The target was a bacterial GIY-YIG domain-containing protein.

Target sequence: MYYVYVLKNEEGELYIGQTSDLKARLKAHNEAKNRSTRGHRWEVVYYEAYKAKEDALDRERQLKKHGQAKRWLKQRIARSLQSST

Starting nanobody, numbered sequentially along the chain: QVQLAETGGGLVQPGGARTLSCAASESIDSFDAMGWYRQAPGKPRELVAEISVYGETIYGDSLKGRFTISRDNAANTVNLQMNNLAPEDTALYYCNAERMRDHILTDYWGQGTQVTVSS

Modelled complex:
Amino acid sequence: MYYVYVLKNEEGELYIGQTSDLKARLKAHNEAKNRSTRGHRWEVVYYEAYKAKEDALDRERQLKKHGQAKRWLKQRIARSLQSST
Amino acid sequence: QVQLAETGGGLVQPGGARTLSCAASESIDSFDAMGWYRQAPGKPRELVAEISVYGETIYGDSLKGRFTISRDNAANTVNLQMNNLAPEDTALYYCNAERMRDHILTDYWGQGTQVTVSS
């Protein structure tokens, strides 16, 4: 399975990524192994799973580039985005 | 530090008009999109309008074509023209800016400006 995932940090910023191993990727983000996420604590607030890699890549691209897609996601997971955990 | 400052709020009569302006502390071209949201007491925050750096616009479903968003690069503002205002438009109006860098989406928010439509 290929995952498109959303992380939230302590400042409320969102990271959007794609991986085949979400647990390993989250561990790498929180162990400062990723330059763009270094220096913050990150929690998973949303993920989607796709059987086809290209479907996951297309979805990641959509969430990063389309304002409407980001807005619909934020509305869908509004409670998860307001979590203090 | 990005700062957004809303102006143009206040009390208005039903059927009236008002223009809100959002000034940004850096070029409005540095954001992927800017827009306006509103929140009435006891209601969730809702999209009013959004405009991309390329000029593409999105409007909230409930506005019935009464509102227009625009960019003013000379003034470095994003403006919301509101026409034919009704009591249902009474809300705190927030400016928002979005930027995507290095897979990270950052939202910036103003403090909000109150628009009150009274009979």

All structures and outcomes here were predicted rather than measured, and real binding may differ.

The first design made the change I58F and was expected to bind the target more tightly than the starting nanobody. In the binder's CDR2 loop, I58 had rested against the target's Q68, whereas the phenylalanine lay against target R71. An aromatic ring offers a broad face to an arginine side chain, which may explain the gain. This design became the current lead.

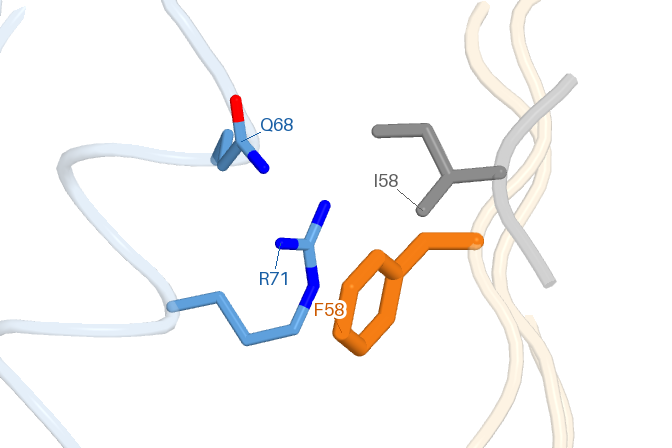
I58F beside target Q68 and R71, with the old side chain in gray, the new one in orange and target residues in blue. These views use one predicted model apiece and draw its polar contacts as dashes; the text goes by what most predictions agree on, which may be fewer bonds.

Next came E56T, also in CDR2, and predicted target engagement was comparable to that of the current lead. Neither glutamate nor threonine kept up a contact with the target, so the lost charge probably mattered little. The change was not kept.

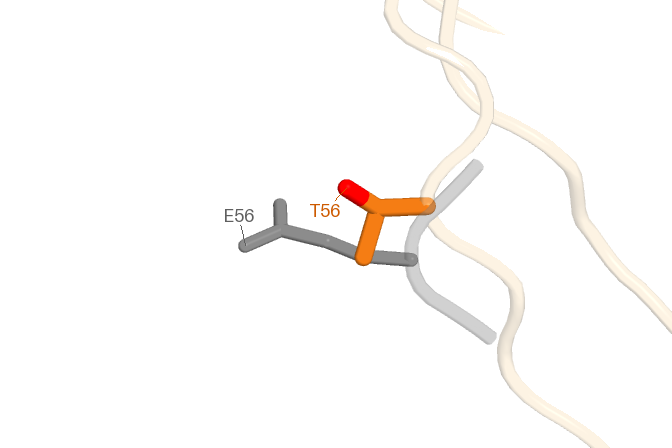
E56T, with no target residue near enough to be drawn.

With I104T engineered into CDR3, the target was predicted to find the binder a far looser partner. I104 had nestled among target E13, S36 and W42, and the threonine variant could not be placed reliably. Threonine is smaller and more polar, so it plausibly gave up nonpolar packing against the tryptophan. The lead kept I104.

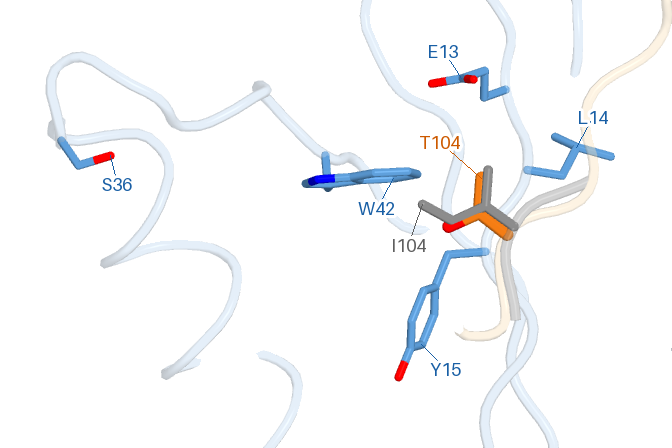
I104T among target E13, L14, Y15, S36 and W42.

Per the model, pairing F58D with T106G probably impaired recognition of the target severely. In the current lead, F58 lay against target R71 and T106, in CDR3, formed a hydrogen bond with target E13. The new design had no dependable binding arrangement, and this result alone could not say which change was responsible. Both were dropped.

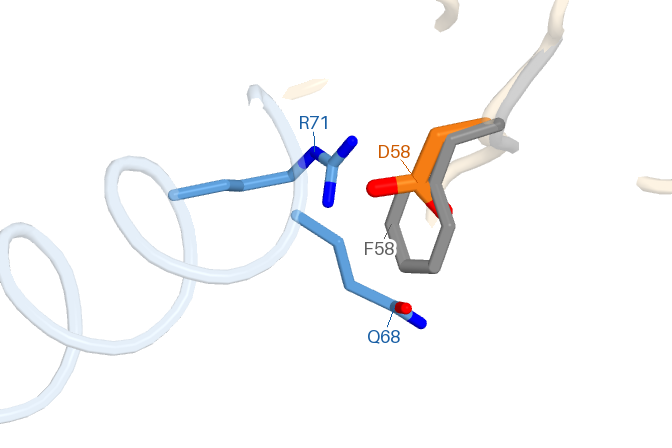
F58D near target Q68 and R71, with the variant laid onto the earlier design's pose.

Against the current lead, E50G together with I104T was predicted to leave a much poorer binder. Glycine removed the CDR2 side chain that formed a salt bridge with target R71, while threonine again replaced the isoleucine beside target E13, S36 and W42. No convincing complex emerged. Since I104T had been very damaging alone, this discarded design said little about E50G.

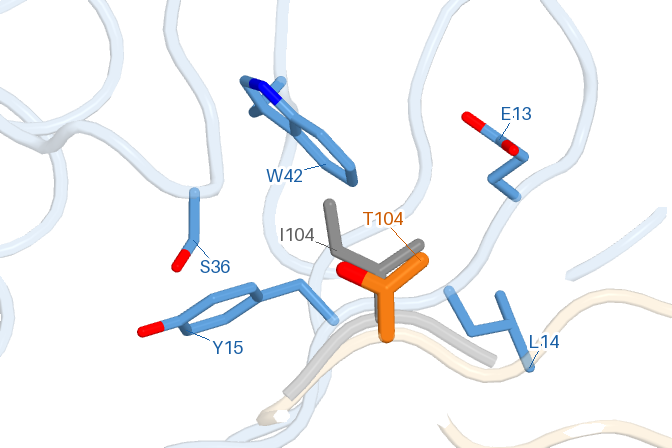
I104T and the surrounding target residues E13, L14, Y15, S36 and W42.

With M100T installed in CDR3, the nanobody was predicted to be a far inferior binder. M100 had leaned on target K64, and the variant's position on the target was uncertain. A long, flexible methionine can lie along the hydrocarbon stem of a lysine, which a short, branched threonine may have been unable to reach. Methionine stayed.

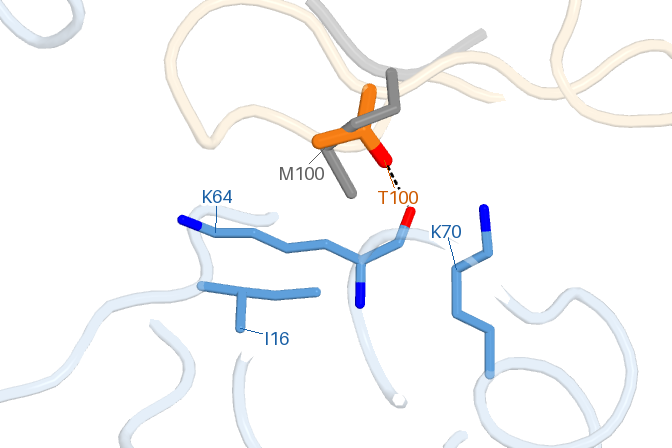
M100T near target I16, K64 and K70.

The design combining E50D and L105I was expected to bind the target more tightly than the current lead. The shorter D50 kept the salt bridge to target R71 and also packed against it. In CDR3, I105 preserved the backbone hydrogen bond to target L14, but it nestled against target L14 and I16, where leucine had touched L14 and K70.

Elsewhere, binder E98 gained a salt bridge to target K70, binder D102 a hydrogen bond to target S36, and binder F58 a contact with target Q68. Binder H103 lost its hydrogen bonds to target I16 and its packing on target K64. Small differences in shape seemed to have resettled the interface, though neither change could take the credit alone. Both went into the new lead.

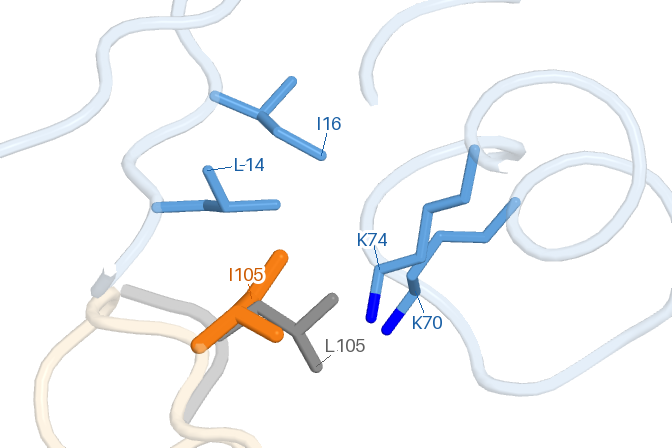
L105I beside target L14, I16, K70 and K74.

After E98T, predicted target engagement was sharply reduced relative to the current lead. This CDR3 glutamate had formed salt bridges with target K70 and K74, and the variant found no reliable footing. Threonine is shorter and uncharged, so it likely left those lysines without their acidic partner. The change was discarded.

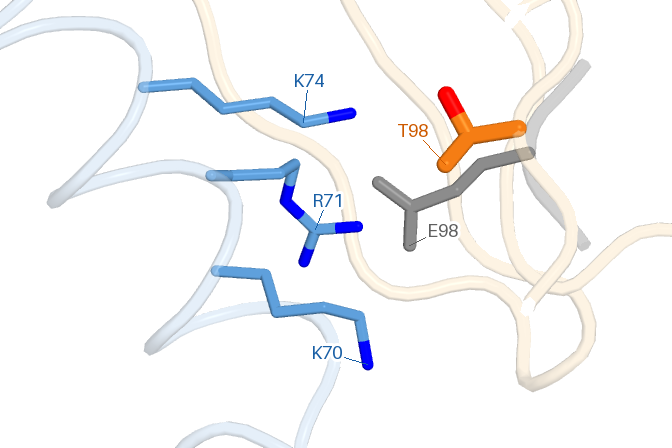
E98T facing target K70, R71 and K74.

With F58D engineered in alone, the target was predicted to find the binder an essentially unchanged partner. In the current lead, the phenylalanine rested against target Q68 and W72. Aspartate traded that packing for a salt bridge to target R71, perhaps a roughly even exchange. Other contacts moved too, with the binder's framework residue L47 meeting target R71 and binder I104 slipping away from target Y15 and S36.

The lead kept F58. The result cast suspicion on T106G in the earlier pairing, although the binder had since changed at positions 50 and 105.

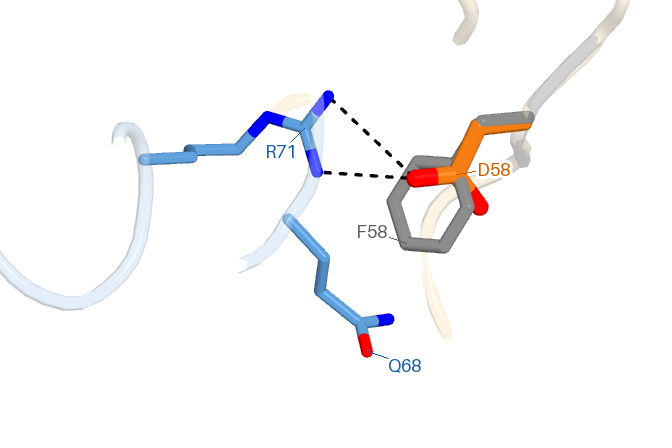
F58D near target Q68 and R71, with the old binder laid onto the new pose.

Per the model, A33L with E98R probably did great harm to recognition of the target. A33, in CDR1, had only grazed target R71, while E98 had paired with target K70 and K74. The variant could not be positioned with confidence. Putting a positive arginine opposite those lysines was a likely cause, consistent with E98T, but the effect of the larger leucine could not be separated out. Neither change was kept.

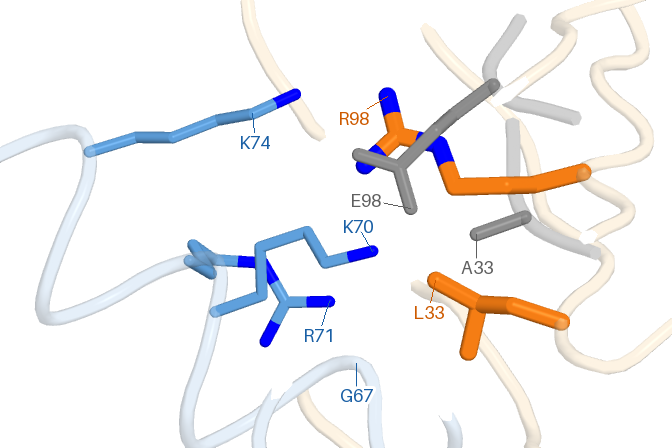
E98R and A33L with target G67, K70, R71 and K74.

Against the current lead, M100W plus D102Y was predicted to leave a far poorer binder. M100 had lain against target K64, and D102, also in CDR3, had made a salt bridge to target R35 and hydrogen bonds to target S36. No trustworthy arrangement was found for the variant. Tyrosine removed the negative charge, and either bulky aromatic side chain might have crowded the loop. The lead stayed as it was.

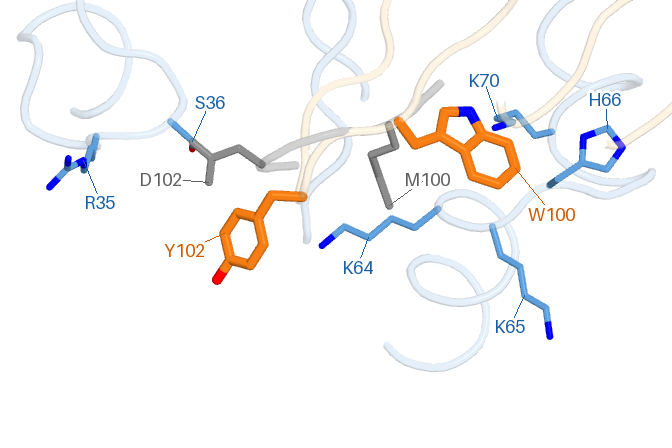
M100W and D102Y near target R35, S36, K64, K65, H66 and K70.

With F58W installed, the nanobody was predicted to be a superior binder. Where phenylalanine had touched target Q68 and W72, tryptophan formed a hydrogen bond to Q68 and lay against target R71. Binder L47 also gained a contact with that arginine. Tryptophan combines a broad aromatic face with a ring nitrogen that can donate a hydrogen bond, which may have let it suit both target neighbors at once. This design became the current lead.

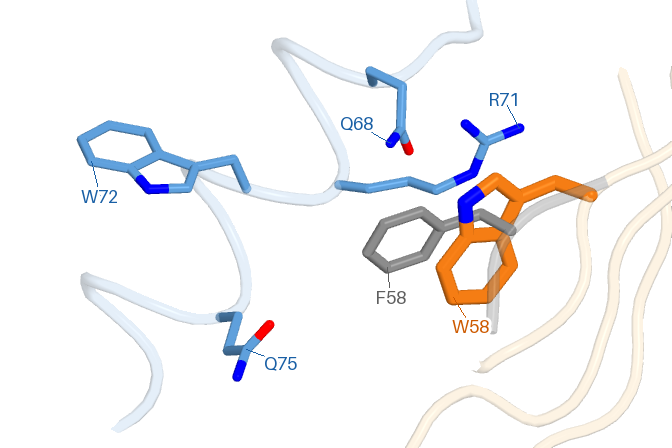
F58W among target Q68, R71, W72 and Q75.

The design carrying S52F and I105L was expected to bind much more weakly than the current lead. S52, in CDR2, had only brushed target H66, whereas phenylalanine pressed against target G67, Q68 and R71. Leucine at 105 kept the backbone bond to target L14, but packed against L14 and K70 in place of I16. The binder shifted on the target, and target H66 lost both its contact with binder A33 and its hydrogen bond with binder D50. Either change could have driven this, and both were dropped.

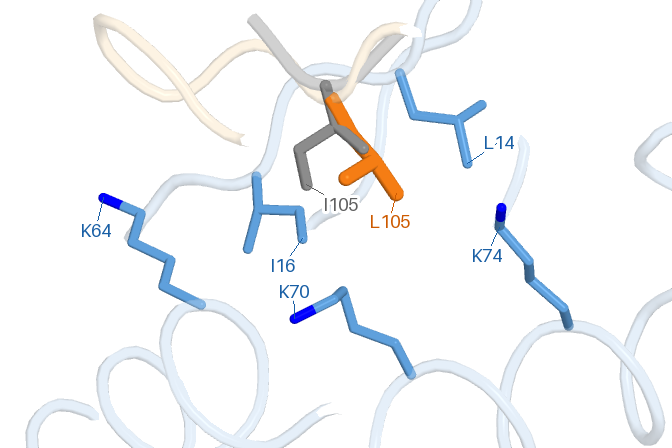
I105L beside target L14, I16, K64, K70 and K74.

With S52F alone, predicted target engagement was greatly reduced relative to the current lead. The ring again replaced serine's glancing touch on target H66 with contacts to target G67, Q68 and R71. Meanwhile, binder D50 lost its hold on target H66, and binder W58 lost its hydrogen bond to target Q68. The extra bulk apparently made new contacts at the expense of more useful ones, and serine stayed.

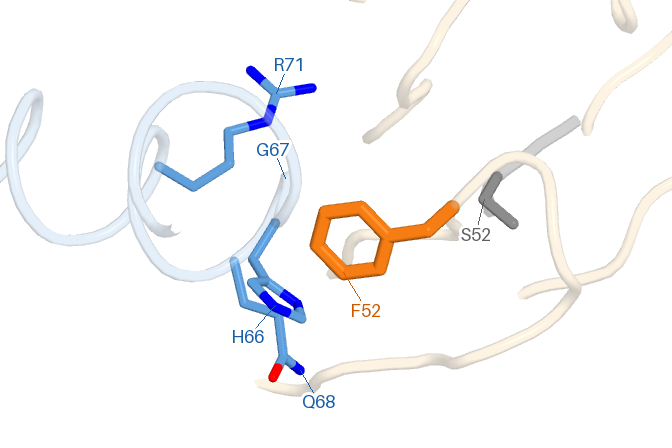
S52F next to target H66, G67, Q68 and R71.

With D50E and D102G engineered in, the target was predicted to find the binder a much looser partner. D50 had made a hydrogen bond to target H66 and a salt bridge to target R71, but the longer glutamate merely skimmed H66, G67 and R71. Glycine at 102 gave up the hydrogen bonds and packing with target S36 and only grazed target K64. Binder H103 regained its bonds to target I16, evidently without making up the difference. Both changed sites lost polar contacts, so the blame could not be divided, and neither change was kept.

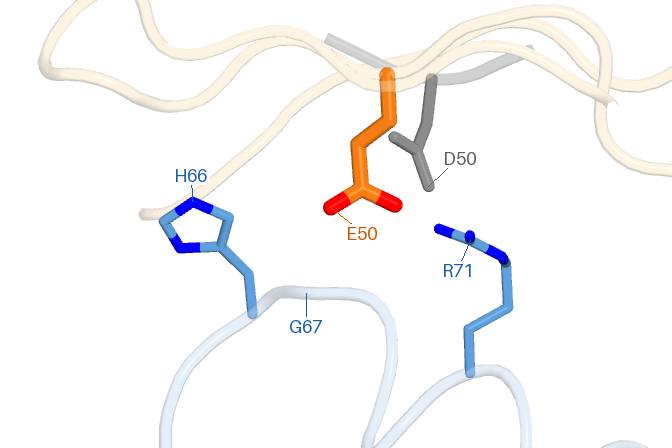
D50E beside target H66, G67 and R71.

Per the model, I105L by itself probably impaired recognition of the target severely. The backbone bond to target L14 survived, but the side chain moved from target I16 to L14 and K70. Binder H103 recovered its contacts with target I16 and K64, while binder A33 and D50 lost theirs with target H66. Leucine and isoleucine differ only in where they branch, so shape at this position seemed to influence how the other loops sat. The lead kept I105.

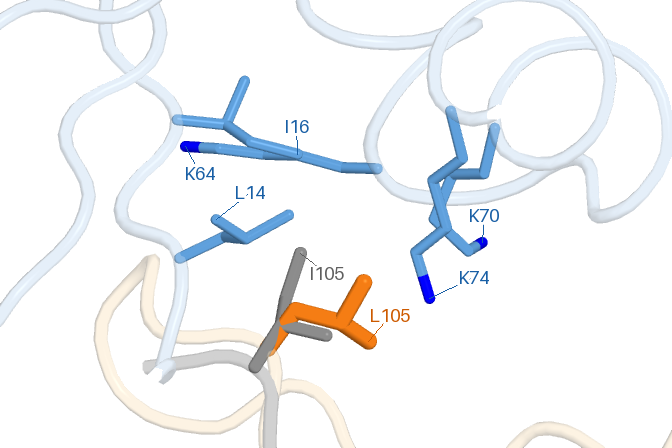
I105L with target L14, I16, K64, K70 and K74 around it.

The best design overall was the one that introduced W58, carrying E50D, I58W and L105I relative to the start. It was predicted to bind far better than the starting nanobody, with moderate confidence in the modelled interface.

Final sequence: QVQLAETGGGLVQPGGARTLSCAASESIDSFDAMGWYRQAPGKPRELVADISVYGETWYGDSLKGRFTISRDNAANTVNLQMNNLAPEDTALYYCNAERMRDHIITDYWGQGTQVTVSS

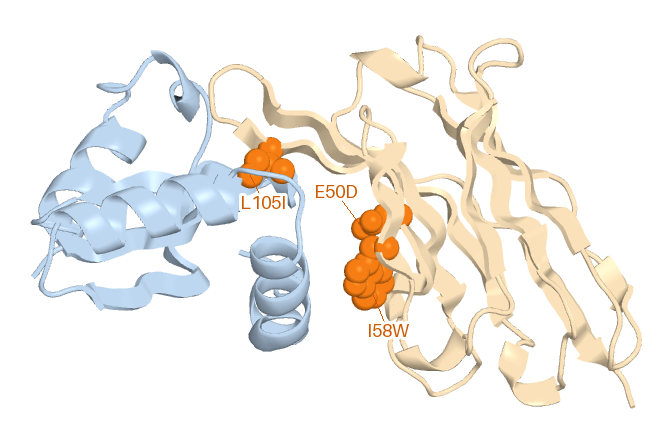
The whole final complex, with the target in pale blue, the binder in pale orange and the side chains that differ from the start as orange spheres.

The predictions favored a binder whose CDR3 carried most of the interface. That meant acidic side chains at E98 and D107 for the target's K70 and K74 patch, a long methionine at 100 against target K64, and a nonpolar isoleucine at 104 beside target Y15 and W42. Isoleucine was preferred at 105, bonding to the backbone of target L14 while touching I16. D102 and T106 supplied hydrogen bonds to target S36 and E13, respectively, though neither was changed alone. In CDR2, the favored design had a short acid at 50, reaching target H66 and R71, and tryptophan at 58, engaging target Q68 and R71.

The predictions argued against removing the negative charge at 98, putting threonine at 100 or 104, returning to leucine at 105, and placing a bulky ring at 52, even though that ring touched more of the target.